The target was a bacterial BrnT family toxin with the sequence: MHYIHTIDGVKPTFDPKKNAINLRRHKVSLTEGDGVLNDPLALTIEDDTAEGEQRFISIGMNSFGRLMVVVYTHRGENLRFISVRHAEPKERRAYEKGI

The starting design was an 85-residue minibinder with the sequence: QSEAELVLEILEIILTYDDDDTALRELRKLLGDPEYRELARELVEKVKEEYEGMDDDADEEEFMKFVDQLESVVKRILKKHGLLQ

Backbone model:
């Protein structure tokens, strides 16, 4: 597998203010979501959020091999991480089963 | 759910969405009792006002202090409306 620089055009970004909130609430940086969207086994659900803004939830392995849950939105062609946390046991079981 | 967990959940929900009406609707899912309608509106308004006023050119310690300020805003509004003591 190649390291591909294709994420340059679609780099996940984050607001440092939101990162501070995530650190306070979940004890991890938003940067710990890096790699989750590149996990071929990731489970992704479109959150049924109302009109105008769609939210996605992905469960997958980050770049350090930790199973994370990432909430993100599209900002134009970019992805914006909203929250990142460790997966809970129920979510790990879903990931392991592929459902 | 601890008081701190609720406050941070409220902040996360409000600040997830740029659109105020979307943020309000999602917050009302958490605060679903009709008596909290005005509370939810005030939370979205005041939190976003405070958020927009924060200088992006800050260091990490200043951002964490800013989170303290946001938490204080949320707590004050919750107490005003009787949801916290």
């Amino acid at each position: 597998m190649h390291y591909i620089h294709t994420i340059d055009g679609v780099k996940p970004t984050f607001d440092p203010k939101k990162n501070a909130i995530n650190l306070r609430r979940h004890k991890v940086s938003l940067t710990e979501g890096d790699g989750v969207l590149n996990d071929p086994l990731a489970l992704t659900i479109e959150d049924d959020t109302a009109e105008g803004e769609q939210r996605f939830i992905s469960i997958g392995m980050n770049s350090f091999g930790r199973l994370m849950v990432v909430v993100y939105t599209h900002r134009g062609e970019n992805l914006r991480f909203i929250s990142v946390r460790h997966a809970e046991p129920k979510e790990r079981r879903a990931y392991e089963k592929g459902i | 759910q601890s008081e701190a967990e609720l406050v941070l959940e409220i902040l996360e929900i409000i600040l997830t969405y740029d659109d105020d009406d979307t943020a309000l609707r999602e917050l009302r899912k958490l605060l679903g009792d009709p008596e909290y309608r005005e509370l939810a509106r005030e939370l979205v308004e005041k939190v976003k006002e405070e958020y927009e006023g924060m200088d992006d050119d800050a260091d990490e310690e200043e951002f964490m202090k800013f989170v303290d300020q946001l938490e204080s805003v949320v707590k004050r509004i919750l107490k005003k409306h009787g949801l916290l003591q």

The site comprised a basic, helical stretch of the target from P16 to H26, strand residues including R55, R75, R80 and I82, and loop residues including D15 and E53. The binder met it mainly through helices 1 and 4, the end of helix 3 and nearby loops. All structures were computed, and binding changes reflect a model's assessment of each interface rather than measurement. Every trial modified the best design so far, the incumbent.

In trial 1, T16S/E35D/E52D was predicted to strengthen binding. Losing a methyl group at position 16, in helix 1, reduced packing against target I82 to light contact with E53, R55 and I82. Neither shortened acid touched the target steadily, before or after. Binder E12 gained a hydrogen bond to target S83, but no single substitution could be credited. This variant became the incumbent.

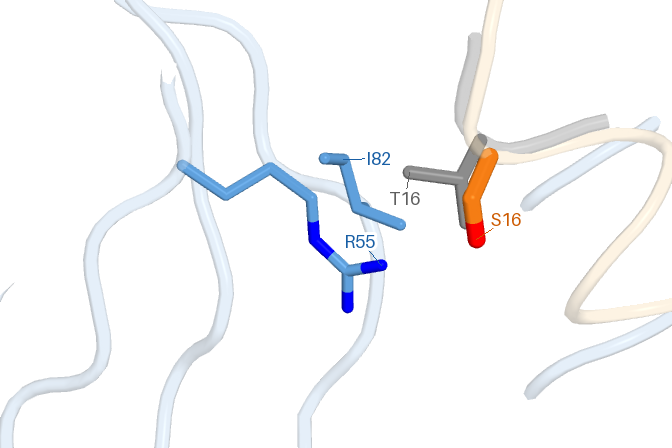
T16S beside target R55 and I82, with the old side chain gray, the new one orange and target residues blue. Only one of the repeated predictions is pictured each time, with dashes for its possible hydrogen bonds; the text counts only contacts that most of the models share.

Trial 2, R25Q/L70Y, greatly weakened predicted binding. Binder position 25 had no steady contact in either form. In helix 4, the larger Y70 packed against target I21, which leucine had only grazed, but hydrogen bonds from binder E12 to target S83 and binder Y51 to target K18 disappeared. The ring may have displaced its neighbors.

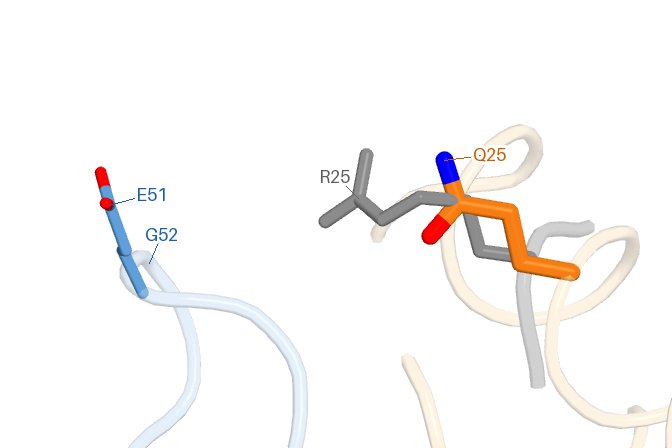
Binder R25Q near target E51 and G52.

E12P/V67I/E71Q, in trial 3, was predicted to weaken binding severely and yielded no reliable bound structure. In the incumbent, E12 formed a salt bridge with target R25 and hydrogen bonds with H26 and S83. On helix 4, V67 sat against target A20, I21 and R24, and E71 paired with R24. Charge loss, proline's disruption of helix 1 and crowding by isoleucine were all plausible causes.

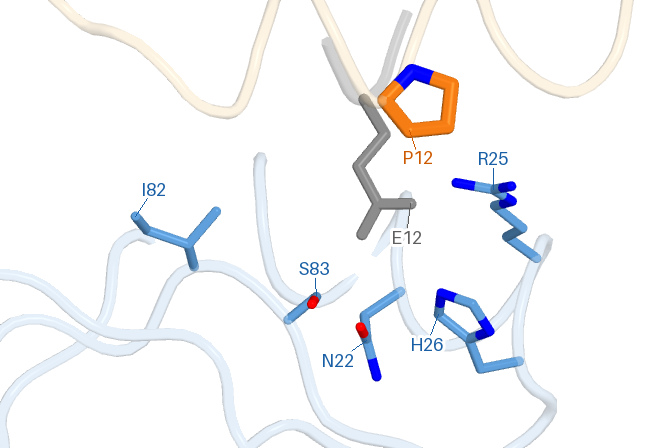
E12P laid onto the incumbent's pose, with target R25, H26 and S83.

For trial 4, Y17D/V67D, the prediction was much weaker binding, with no trustworthy placement of the binder. Its loop residue Y17 had packed against target E53 and R55 and hydrogen-bonded to R55. Aspartate lacked that reach and broad surface, while at position 67 it would put a charge against nonpolar target A20 and I21.

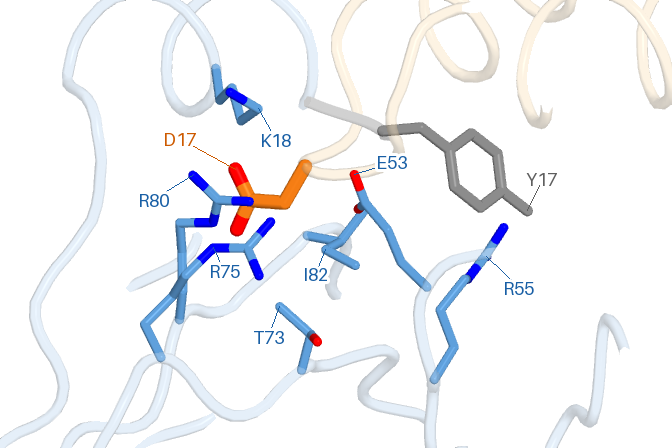
Y17D laid onto the incumbent's pose, with target E53 and R55.

Trial 5 introduced E12I/D19V, and predicted binding fell sharply, leaving the complex uncertain. Isoleucine could supply neither the salt bridge to target R25 nor the side-chain hydrogen bonds of glutamate. Binder D19 had made a backbone hydrogen bond with target E53, and branched valine may have distorted that loop.

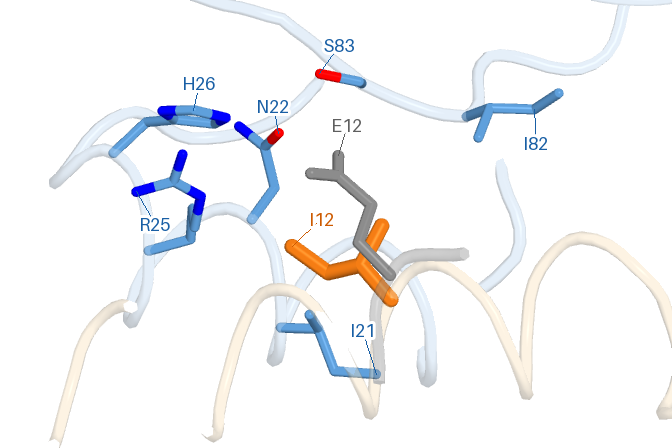
E12I among target I21, R25, H26 and S83.

In trial 6, T22H/Y51G was expected to weaken binding greatly. H22, in helix 2, packed against and hydrogen-bonded to target E53, where threonine had made no steady contact. In helix 3, however, glycine kept the backbone bond to target K17 while losing tyrosine's packing on K17 and hydrogen bonds to D15 and K18. Binder E12 also lost its bonds to target H26 and S83. These losses apparently outweighed the new contacts.

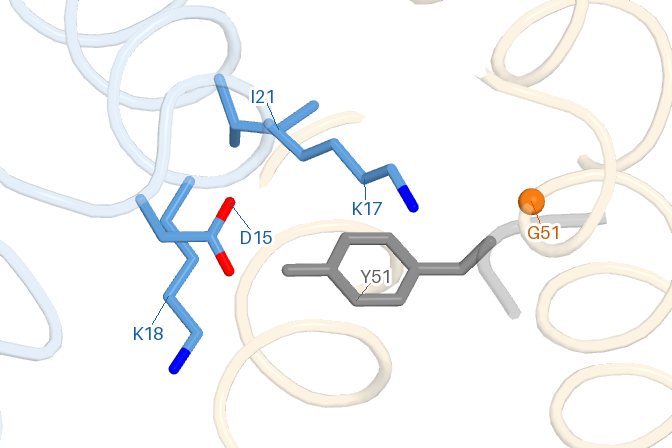
Y51G facing target D15, K17 and K18.

A large predicted weakening followed V67N/D68Y/L70Y in trial 7, which produced no dependable arrangement of the chains. All three substitutions lay in helix 4. They made the valine against target A20 and I21 polar, removed the acid that paired D68 with target R24, and added bulk beside I21. Any of these could have unseated the helix.

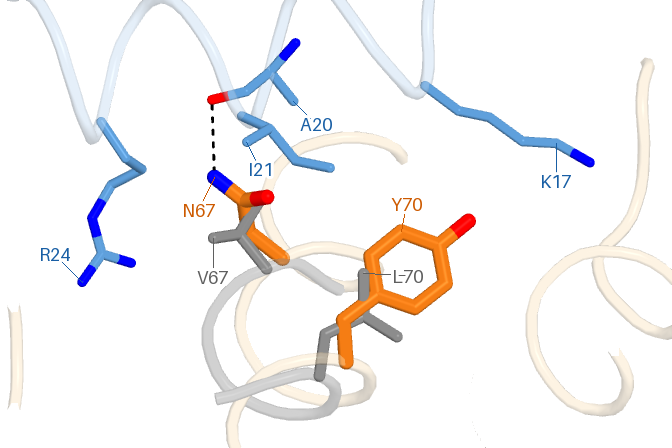
V67N and L70Y opposite target A20, I21 and R24.

E12N/R25L, in trial 8, left predicted binding far weaker. The shorter, neutral N12 still packed against and hydrogen-bonded to target R25, but lost the salt bridge and the bonds to H26 and S83. Binder E9 also stopped packing on target R25. Binder position 25 again had no steady contact, suggesting that position 12 mattered more.

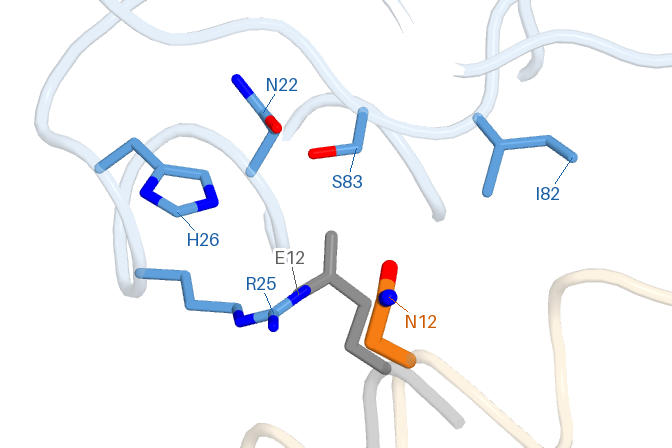
E12N beside target R25, H26 and S83.

Trial 9, E12Q/F63L, was predicted to weaken binding. Q12 packed against target I21 and R25 and hydrogen-bonded to N22, R25 and the I82 backbone, but formed no salt bridge. L63, in helix 4, retained phenylalanine's contacts with target P16 and K17, while binder Y17, D19 and Y51 each lost an interaction. Neutral hydrogen bonds may have been a poor exchange for charge pairing, though the smaller leucine could also have contributed.

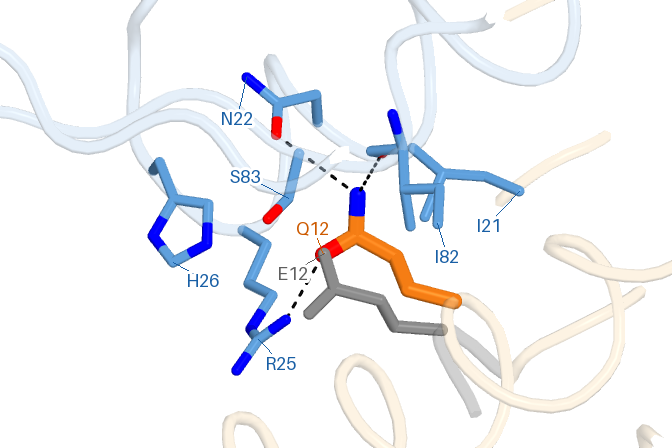
E12Q with target I21, N22, R25 and I82.

With E9Q/L15K/D18T in trial 10, predicted binding weakened drastically and the binder's position became unclear. In helix 1, E9 had packed against target R25, and L15 had made a backbone hydrogen bond with K18. Loop residue D18 had formed salt bridges with target R75 and R80. Removing acids and adding a lysine probably suited this basic surface poorly.

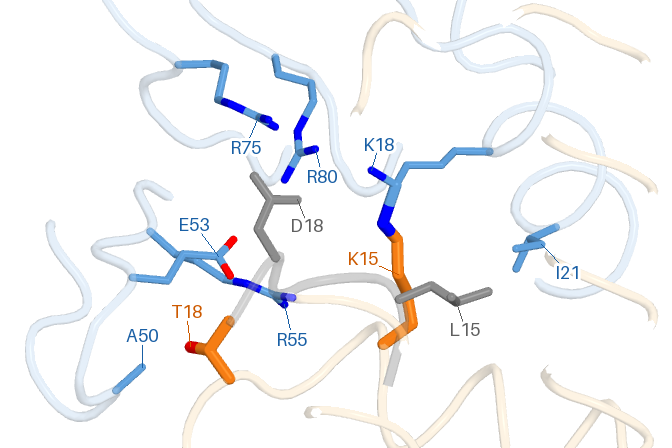
L15K and D18T near target K18, E53, R75 and R80.

Trial 11 combined E12A/E71Y and was predicted to weaken binding substantially, with no credible complex. Alanine removed the carboxylate paired with target R25, and tyrosine removed one paired with R24. Both helices thus lost a charged link to these adjacent arginines, a likely explanation.

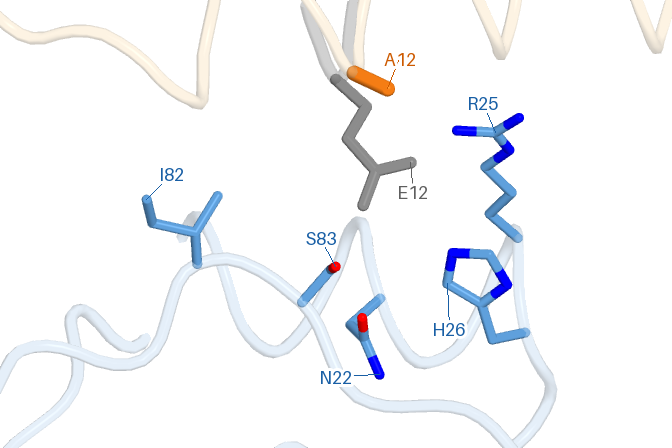
E12A laid onto the incumbent's pose, with target R25, H26 and S83.

In trial 12, E26I/V67T gave much weaker predicted binding and no well-defined docking. E26, in helix 2, had packed against target T49. Threonine preserved valine's shape but offered a hydroxyl to target A20 and I21. The results with isoleucine, aspartate, asparagine and threonine together suggested that position 67 needed a compact nonpolar group, although none was tested alone.

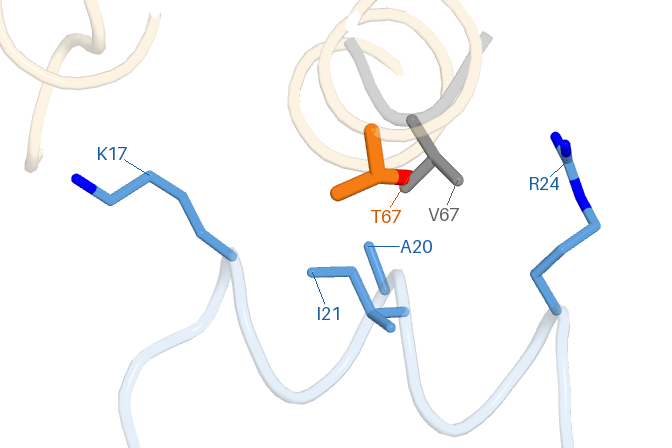
V67T laid onto the incumbent's pose, with target A20, I21 and R24.

L11I/I13N, in trial 13, strengthened predicted binding. In helix 1, I11 packed against target I21, whereas leucine had made no steady contact; position 13 touched the target steadily in neither form. Binder L70 now packed on I21 too, suggesting better burial of that hydrophobic side chain, though neither substitution was isolated. Binder M64 stopped packing on target R24, and E12 lost its bond to S83, so that bond appeared dispensable. The variant became the incumbent.

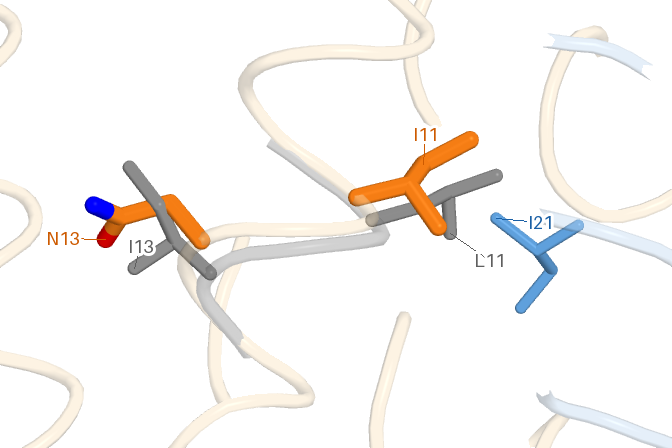
L11I and I13N, shown with target I21.

Trial 14, I10V/D56S, left predicted binding about the same, and the incumbent was retained. Position 10 had no steady contact in either form. Loop residue D56 had packed on target P16 and paired with K17, but also lay near the like-charged D15. Serine only brushed P16 and K17, so lost attraction and relieved repulsion may have cancelled.

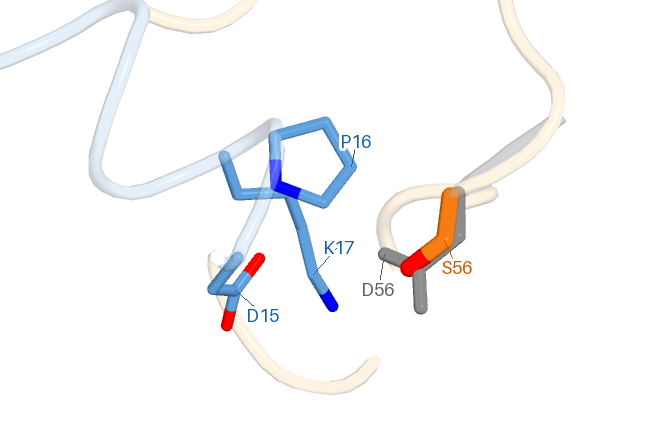
D56S next to target D15, P16 and K17.

For D19N/M64L in trial 15, predicted binding was essentially unchanged, and neither substitution was kept. N19 preserved the backbone hydrogen bond with target E53 while removing a like charge beside it. L64, in helix 4, kept the backbone bond with target R24 but lost methionine's packing on A20. Binder Y17 gained contact with target T49. The retained bonds required no particular side chain, which may explain the tolerance.

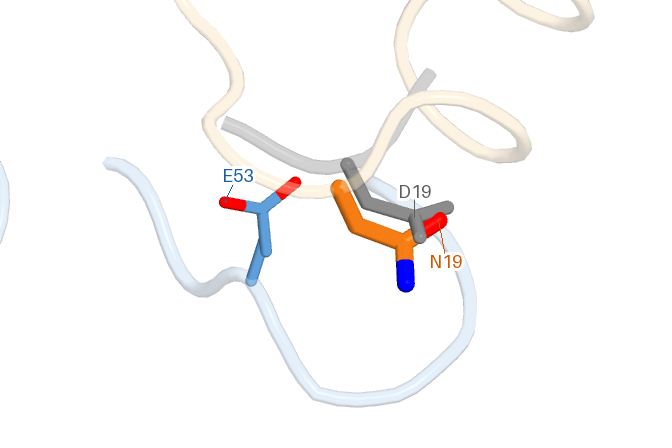
D19N alongside target E53.

Trial 16, D19G/M54H/F63L, was predicted to weaken binding considerably, and the model could not place the binder reliably. Binder M54 had packed on target K17 and made a backbone hydrogen bond with it, while F63 covered P16 and K17. Polar histidine and smaller leucine may have loosened this patch, and glycine may have made the loop beside target E53 too flexible.

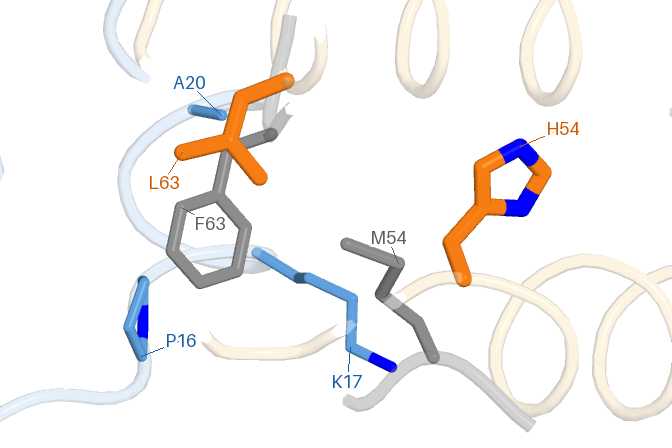
F63L and M54H around target P16, K17 and A20.

The best design came from trial 13 and carried L11I/I13N/T16S/E35D/E52D. It was predicted to bind much more strongly than the starting design, with a confidently modelled interface that also included a salt bridge from binder R25 to target E51.

Its sequence was: QSEAELVLEIIENILSYDDDDTALRELRKLLGDPDYRELARELVEKVKEEYDGMDDDADEEEFMKFVDQLESVVKRILKKHGLLQ

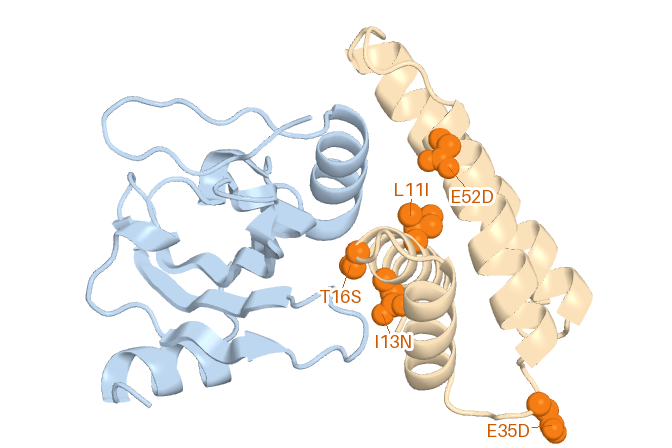
The final complex, with the target pale blue, the binder pale orange and side chains differing from the start as orange spheres.

Overall, the predictions favored acids facing the target's arginines: binder E12 at R25, D68 and E71 at R24, and D18 at R75 and R80. They favored close nonpolar packing around target A20 and I21, from a compact V67 together with I11 and L70. Aromatic residues suited the flanks, with binder Y17 at target E53 and R55, Y51 at D15, K17 and K18, and F63 at P16 and K17, supported by M54. Binder positions 10, 19, 56 and 64 tolerated the modest changes V10, N19, S56 and L64.

Because substitutions always came in groups, these assignments remained inferences. The predictions argued against neutralizing the arginine-facing acids, especially E12, making position 67 polar or larger, placing tyrosine at 70, putting valine or glycine at 19, and trimming the interface aromatics.